# Nanobody swaps against a predicted Oscillospiraceae endonuclease

An aspartate on a β-strand marks this site, its carboxylate surrounded by polar side chains from the nanobody's CDR2. The target is a predicted endonuclease from unclassified Oscillospiraceae, and the sequence shown may be a single domain of it.

Target: MTDKRRTGNIAEQAVVDAMTSKGFQLITRNYNVHNVGEIDIAMRKGDTVYIIEVKSRLSGNPYQSSCEAVLGSKRRKVINTTKYLLRHYGLEEYDVIFLAGCVTHNKSGLVQKIEIIPFE

Starting nanobody (VHH): QVQLQESGGGLVQAGGSLRLSCAASGRTFSLYAMGWFRQAPGKEREFVAAVNLNRGSTYYADSVKGRFTISRDNAKNTVFLQMNSLKPEDTAVYYCAGADVGLGWGLTGFYDYWGKGTQVTVSS

Structure prediction before any mutation:
Amino acid sequence: MTDKRRTGNIAEQAVVDAMTSKGFQLITRNYNVHNVGEIDIAMRKGDTVYIIEVKSRLSGNPYQSSCEAVLGSKRRKVINTTKYLLRHYGLEEYDVIFLAGCVTHNKSGLVQKIEIIPFE
Amino acid sequence: QVQLQESGGGLVQAGGSLRLSCAASGRTFSLYAMGWFRQAPGKEREFVAAVNLNRGSTYYADSVKGRFTISRDNAKNTVFLQMNSLKPEDTAVYYCAGADVGLGWGLTGFYDYWGKGTQVTVSS
Repeated sequence: MTDKRRTGNIAEQAVVDAMTSKGFQLITRNYNVHNVGEIDIAMRKGDTVYIIEVKSRLSGNPYQSSCEAVLGSKRRKVINTTKYLLRHYGLEEYDVIFLAGCVTHNKSGLVQKIEIIPFE
Repeated sequence: QVQLQESGGGLVQAGGSLRLSCAASGRTFSLYAMGWFRQAPGKEREFVAAVNLNRGSTYYADSVKGRFTISRDNAKNTVFLQMNSLKPEDTAVYYCAGADVGLGWGLTGFYDYWGKGTQVTVSS
């Protein structure tokens, strides 16, 4: 039985690795503001900050929610926490793009697919 | 701390043009982004265009790309929306919006300051 915490950490690392290989730089992971919210991953490339919320999905499960629908329910907290993050790192003048990192894994926890899609 | 005031709305025939202005006053040095949203009766407020005030990058909704242009006056805290080739579907109240941090272009919750809106009506 896969530990949810270990599976979540693996999924987040897989997204960081995939984006790093494409020239993105990590700003922080699991950025938390008490009573506001949490950001899974913040990356930058040039003068753009990318805020990425990670969701793990099990391969072949027809009943699981879509990545976009679940991440949409967290939208307000993510936006508010992002404002704190930008001030904390002195990035207030940069463009911000919100993404979902949808990681599909099998029952053994092996990552099979990573999709980076717009966060609406 | 920041007040936004829209102007330039009105009635225009389809195919026509309008130019909207948004003047920012107050603590305008804290603004990093400005944009335009619109709301038709019975619909949710939707993104139109935005500009990063420091970097100059611009973003547009797909429905207005190639027809609308956002710009700013470097000497003043004013943002413009040039609307060409107007369609009846563009009929809405247009709102100016401003943010104290970066540009979260399409997300209404990212913007902290809002104008009262200006009506644009496009007749067929």

All structures and outcomes here come from computation rather than measurement. Numbering runs sequentially along each chain and follows no antibody scheme.

The aspartate is target D95, which hydrogen-bonds with binder N52, S57 and Y59. In CDR3, binder G102 and L103 pair with the backbone of target E92, Y94 and V96. Binder V101, L107 and F110 cover a neighbouring patch formed by target F98 and the helix carrying I79, K83, L86 and R87. This design is the first running best.

## 1. V101K

The V101K variant is predicted to lose affinity. Binder V101 rests against target K83, L86, R87 and E92, whereas the lysine variant cannot be placed reliably. A positive charge probably sits poorly beside target K83 and R87, whose aliphatic stems suit a small hydrophobic neighbour. The swap is dropped.

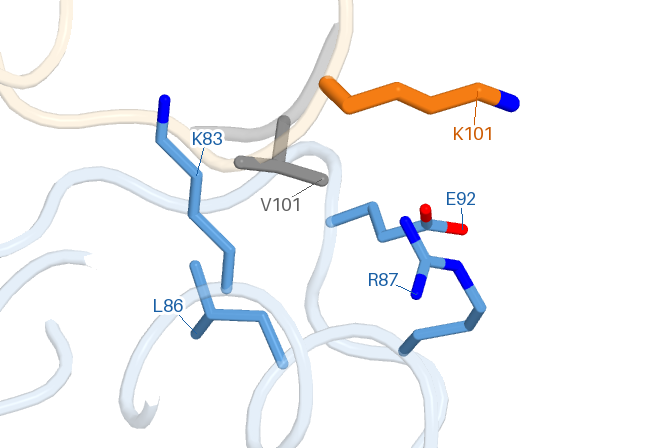
V101K among target K83, L86, R87 and E92, with the old side chain gray, the new one orange and target residues blue. Only one of the repeated predictions is pictured each time, with dashes for its possible hydrogen bonds; some don't hold up in repeat predictions, and the text doesn't count them.

## 2. Y32N, V101N, F110E

With Y32N, V101N and F110E, the modelled association seems to deteriorate. In the running best, binder Y32 in CDR1 lies against target E92 and E93, V101 meets the helix, and F110 contacts target I79, K83 and F98. The variant has no dependable pose. Lost hydrophobic surface is a plausible cause, but no single swap can be blamed, and none is kept.

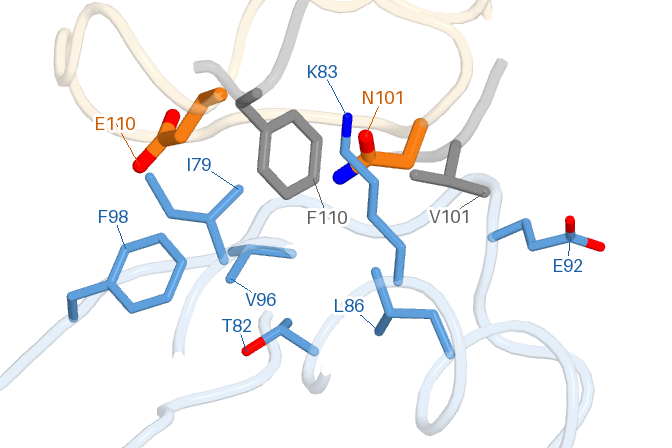
F110E and V101N with target I79, K83, L86, E92 and F98.

## 3. F110L

The F110L substitution reduces predicted affinity. The binder's ring spans the gap from target I79 and K83 on the helix to F98 on the strand. With leucine, the binding geometry is uncertain. Since leucine is also hydrophobic, the size or flatness of the ring probably matters. F110 stays.

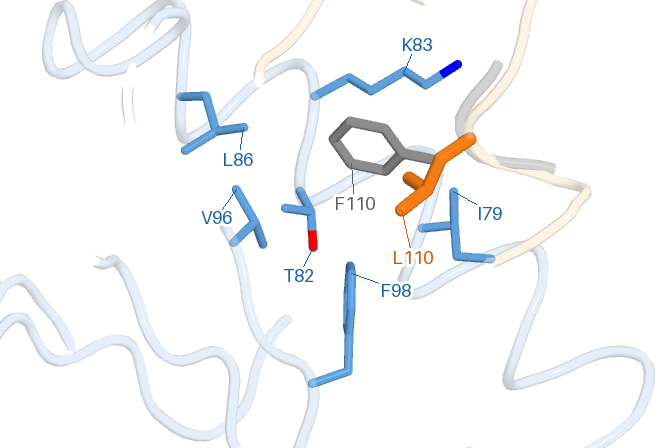
F110L beside target I79, K83, V96 and F98.

## 4. N54F, S57E, L107W

The variant carrying N54F, S57E and L107W loses computed affinity. Before the swaps, binder N54 touches target E93, S57 bonds to target D95, and L107 lies on target I79 and F98. No trustworthy arrangement emerges afterwards. Glutamate may repel the aspartate, or the larger rings may crowd their neighbours. The set is dropped.

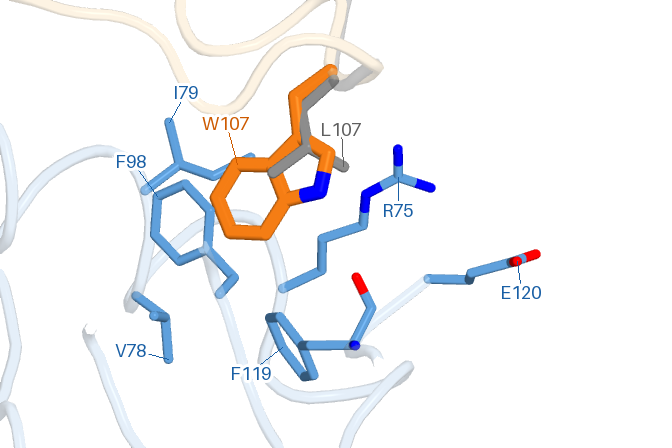
L107W, laid onto the earlier design's pose, near target R75, I79, F98 and E120.

## 5. S57H

With S57H, the predicted association seems to hold. Histidine preserves serine's hydrogen bond to target D95 and also leans against that residue. Either polar side chain appears to serve the carboxylate, and the added contact brings no clear benefit. The running best keeps serine.

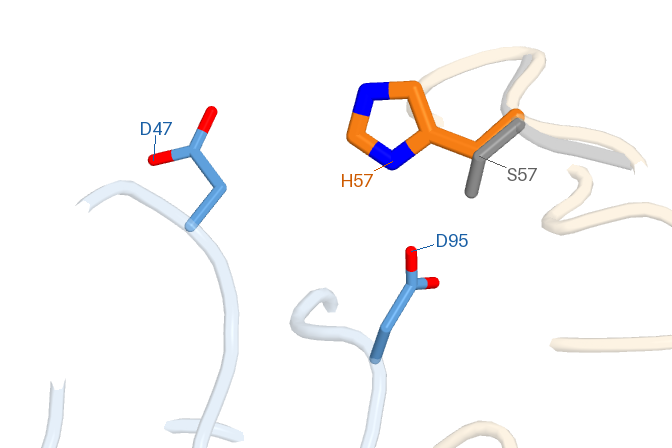
S57H next to target D47 and D95.

## 6. Y32S, R55W, Y111R

Together, Y32S, R55W and Y111R sharply reduce predicted affinity. The swaps remove the ring lying on target E92 and E93 and the arginine salt-bridged to target D47. They also put a positive charge where binder Y111 grazes target K83. Any of these could hurt, and the variant's placement is too uncertain to say more. None carries forward.

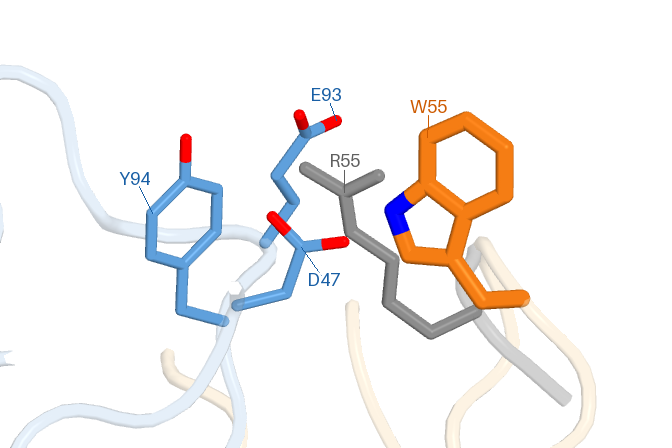
R55W, superimposed on the earlier design's pose, with target D47, E93 and Y94.

## 7. Y32N, G106N, T108E

The variant with Y32N, G106N and T108E is expected to lose affinity. Binder G106 and T108 only skim target R75, while Y32 contacts target E92 and E93. Glutamate might in principle pair with that arginine, but no reliable complex forms in the model, leaving the cause of the loss open. The starting design remains the running best.

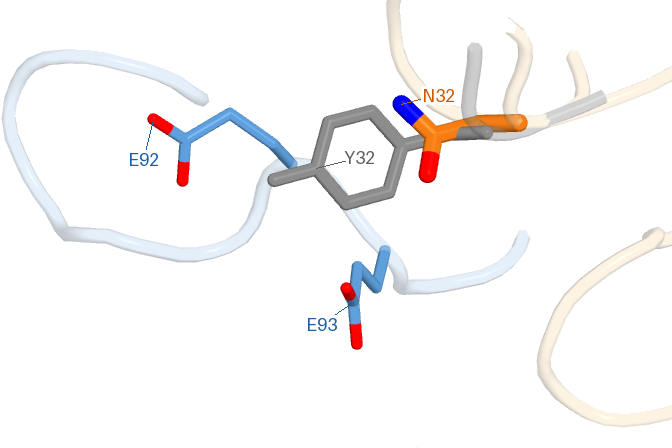
Y32N beside target E92 and E93.

## 8. N54K, S57H, G109D

With N54K, S57H and G109D, the modelled association seems to improve. Binder G109 hardly reaches target I79 and K83, but aspartate forms salt bridges with target R75 and R76. Binder K54 keeps the contact with target E93 and brings a complementary charge. Binder H57 retains the bond to target D95 and rests against both D47 and D95.

Because S57H alone is neutral, charge matching at binder 54, 109 or both is the likelier source of the gain, though neither swap is isolated. This variant becomes the running best.

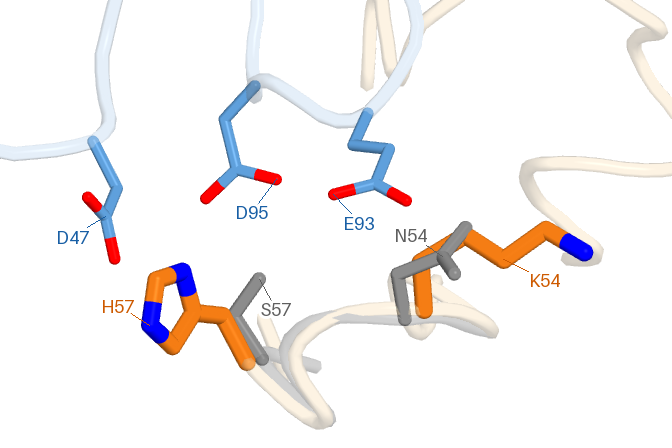
S57H and N54K with target D47, E93 and D95.

## 9. G102N

The G102N substitution greatly reduces computed affinity. Binder G102 makes a main-chain hydrogen bond with target E92, and the asparagine variant finds no convincing pose. Glycine permits close approaches and backbone angles that other residues resist, and this pairing may need either. Glycine stays.

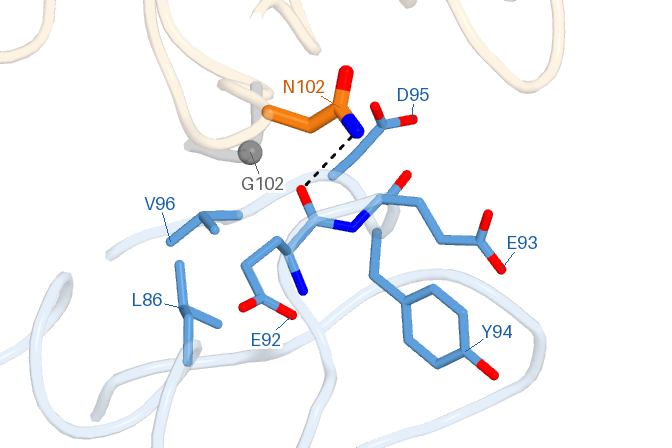
G102N near target L86 and the stretch from E92 to V96.

## 10. Y32L

The Y32L variant loses predicted affinity. Leucine still touches target E92 and E93, but contacts disappear elsewhere: the running best's salt bridge from binder R55 to target E93, binder V101's contact with target E92, and binder L103's backbone bond to target Y94. The swap may shift the neighbouring loops, and it is not kept.

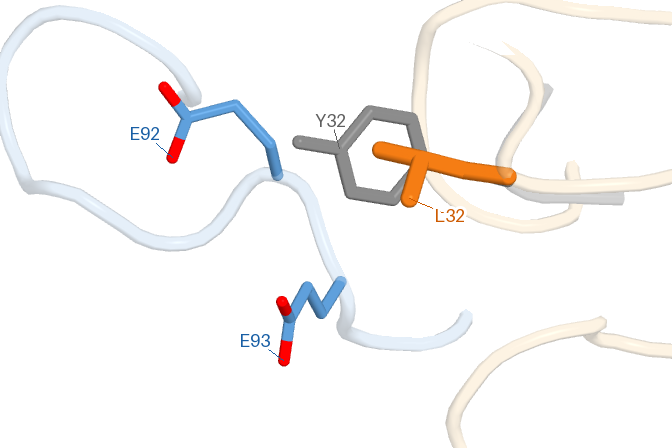
Y32L against target E92 and E93.

## 11. D112G

With D112G, the computed association seems to hold. The salt bridge from binder D112 to target K83 is lost, and glycine makes no lasting contact in its place. That ion pair apparently adds little, perhaps because water competes for both charges. The running best retains D112.

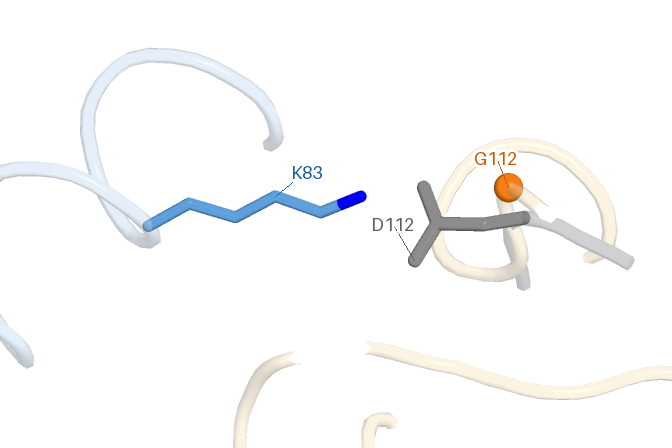
D112G beside target K83.

## 12. L103F

The L103F substitution is neutral with respect to predicted affinity. Like leucine, phenylalanine lies against target D95 and pairs with the backbone of target Y94 and V96. These bonds belong to the main chain, which may explain why a side chain that leaves them intact is tolerated. Leucine stays.

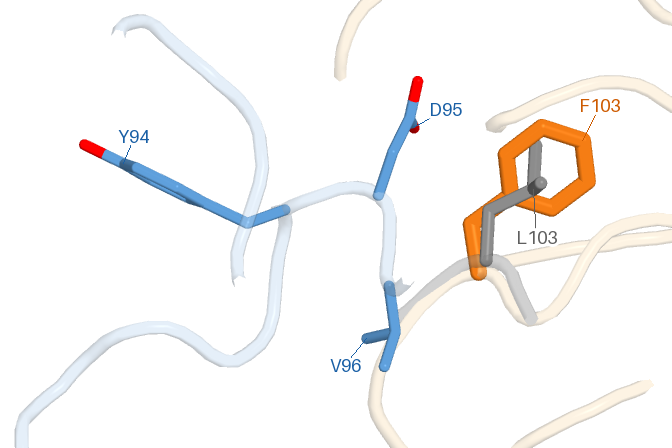
L103F along target Y94, D95 and V96.

## 13. F110D

The F110D variant is predicted to lose affinity. Aspartate still touches target I79 and gains a salt bridge with R75, but gives up target K83 and F98. The loop's other contacts change too. Binder D100 now pairs with target K83, and binder G102 switches its backbone partner from target E92 to V96. Binder V101 and L103 lose target E92 and Y94, respectively. New ion pairs seem a poor trade for the ring, so the swap is dropped.

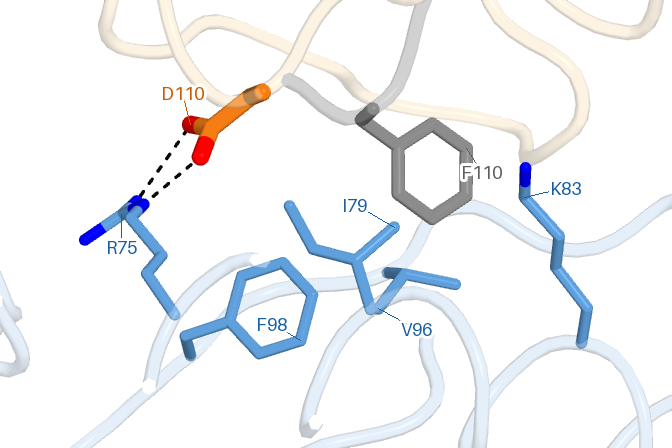
F110D with target R75, I79, K83, V96 and F98.

## 14. F110L

With F110L, now on the running best from variant 8, the modelled association again seems to deteriorate. Leucine keeps the backbone hydrogen bond to target K83 and the contact with F98, but no longer nestles against I79 and K83. As with aspartate, binder V101 loses target E92 and binder L103 loses its bond to target Y94. The ring probably helps seat the rest of CDR3, and it stays.

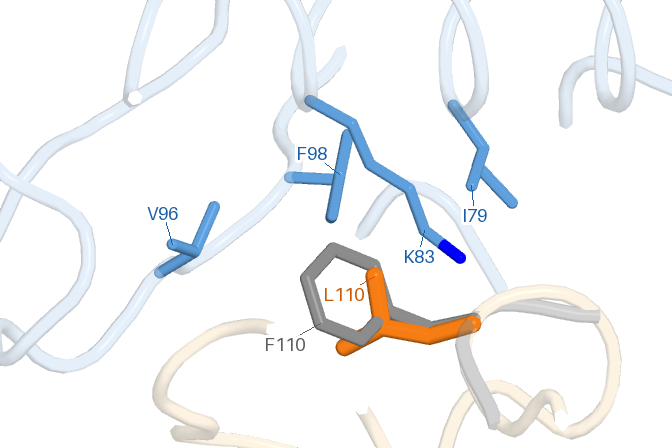
F110L among target I79, K83, V96 and F98.

## 15. N52D

The N52D substitution severely reduces predicted affinity. Binder N52 hydrogen-bonds to target D95 and the backbone of target E93, while the variant cannot be positioned with confidence. Aspartate has nearly the same shape but lacks the amide donor, and it likely repels this acidic stretch. Asparagine is retained.

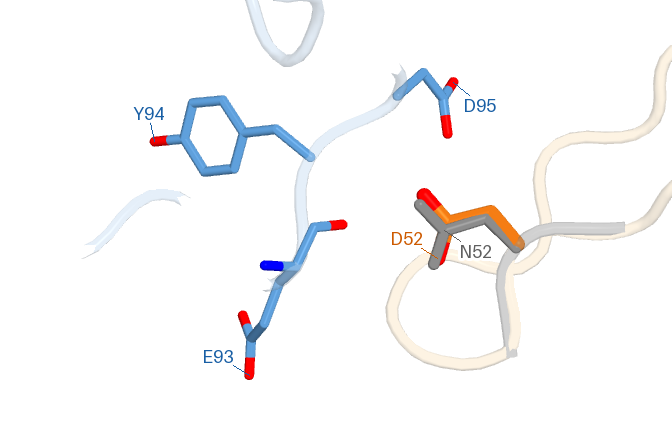
N52D, overlaid on the earlier design's pose, with target E93, Y94 and D95.

## 16. L103Y

The L103Y variant loses computed affinity. Tyrosine keeps the contact with target D95 and the backbone bond to V96, but the bond to target Y94 is gone. Since phenylalanine is tolerated, the added hydroxyl is the likely cause, although the contacts do not show how it disturbs the pairing. The running best is unchanged.

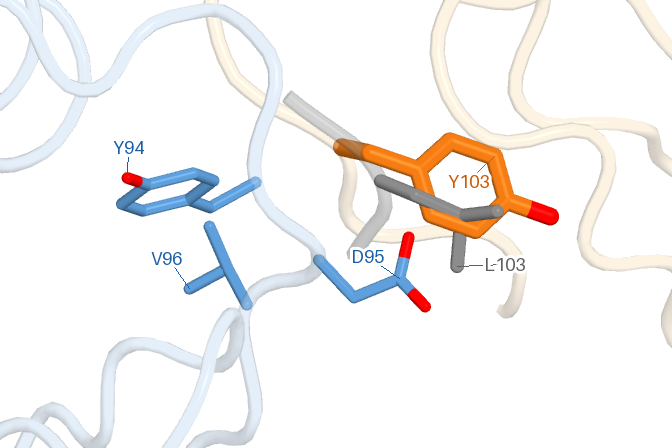
L103Y along target Y94, D95 and V96.

## 17. G104S

With G104S, the predicted association seems to improve. Binder G104 only brushes target V96, whereas serine hydrogen-bonds to its backbone and fits against both V96 and F98. This small polar residue appears to extend CDR3's hold along the strand. The variant becomes the running best.

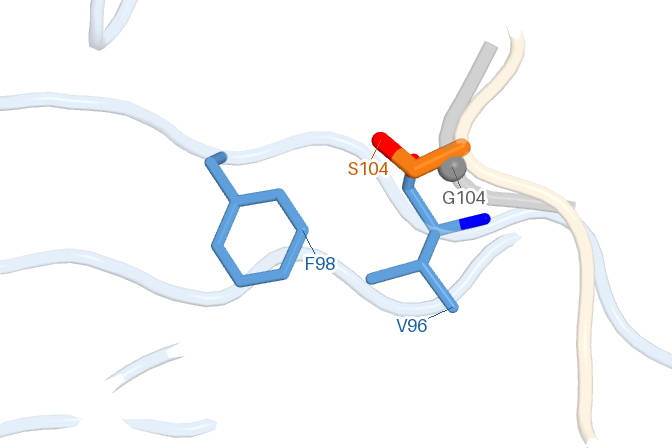
G104S beside target V96 and F98.

## 18. Y32V

The Y32V substitution enhances predicted affinity. Valine keeps the contacts with target E92 and E93, and binder V101 regains contact with target K83, while binder R55 loses its salt bridge to target E93. Y32L loses that bridge too, with the opposite outcome, so it is unlikely to be decisive. The shorter, β-branched valine may let CDR3 settle where leucine does not, although only valine is tested alongside S104. The swap is kept.

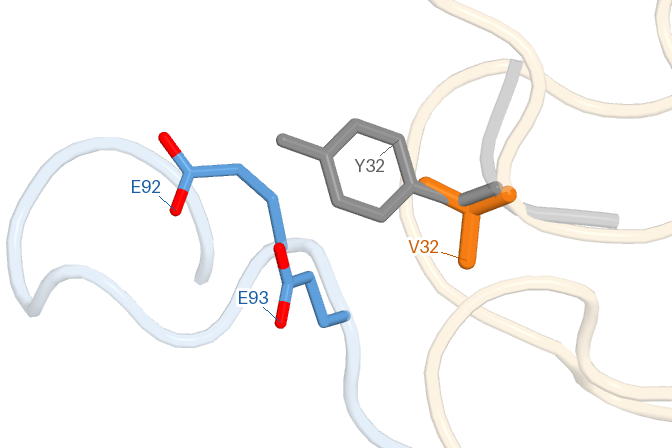
Y32V against target E92 and E93.

## The best design

The overall best carries Y32V, N54K, S57H, G104S and G109D. It is predicted to bind far better than the starting design, with moderate confidence in the modelled interface.

Final nanobody: QVQLQESGGGLVQAGGSLRLSCAASGRTFSLVAMGWFRQAPGKEREFVAAVNLKRGHTYYADSVKGRFTISRDNAKNTVFLQMNSLKPEDTAVYYCAGADVGLSWGLTDFYDYWGKGTQVTVSS

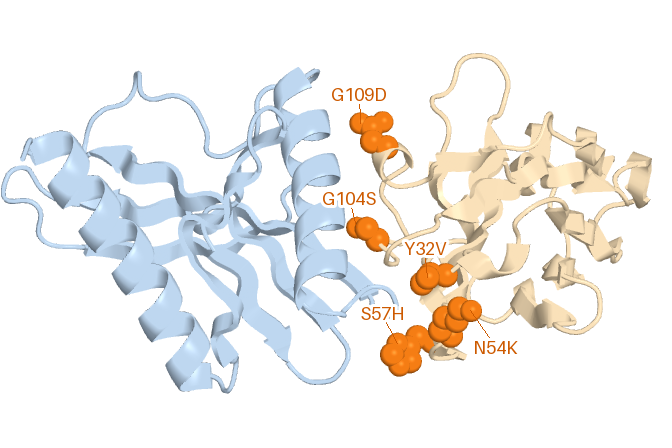
The whole final complex, with the target pale blue, the binder pale orange and side chains that differ from the start as orange spheres.

## What this target wants from a binder

The predictions favor a CDR3 that follows the target backbone from E92 to V96, with glycine at binder 102, leucine or phenylalanine at 103, and serine at 104. Against the target helix and F98, they favor hydrophobic cover from binder V101 and especially F110. Binder L107 shares this patch but is never tested alone.

Around target D95, the preferred binder side chains donate hydrogen bonds: N52, serine or histidine at 57, and the unvaried Y59. Valine suits binder 32. Complementary charges, binder K54 by target E93 and binder D109 by target R76, are favored as part of a set, while the salt bridge from binder D112 appears dispensable.

The predictions argue most strongly against aspartate at binder 52 and asparagine at 102. They also disfavor lysine at 101, tyrosine at 103, leucine at 32, and leucine or an acid in place of the ring at 110.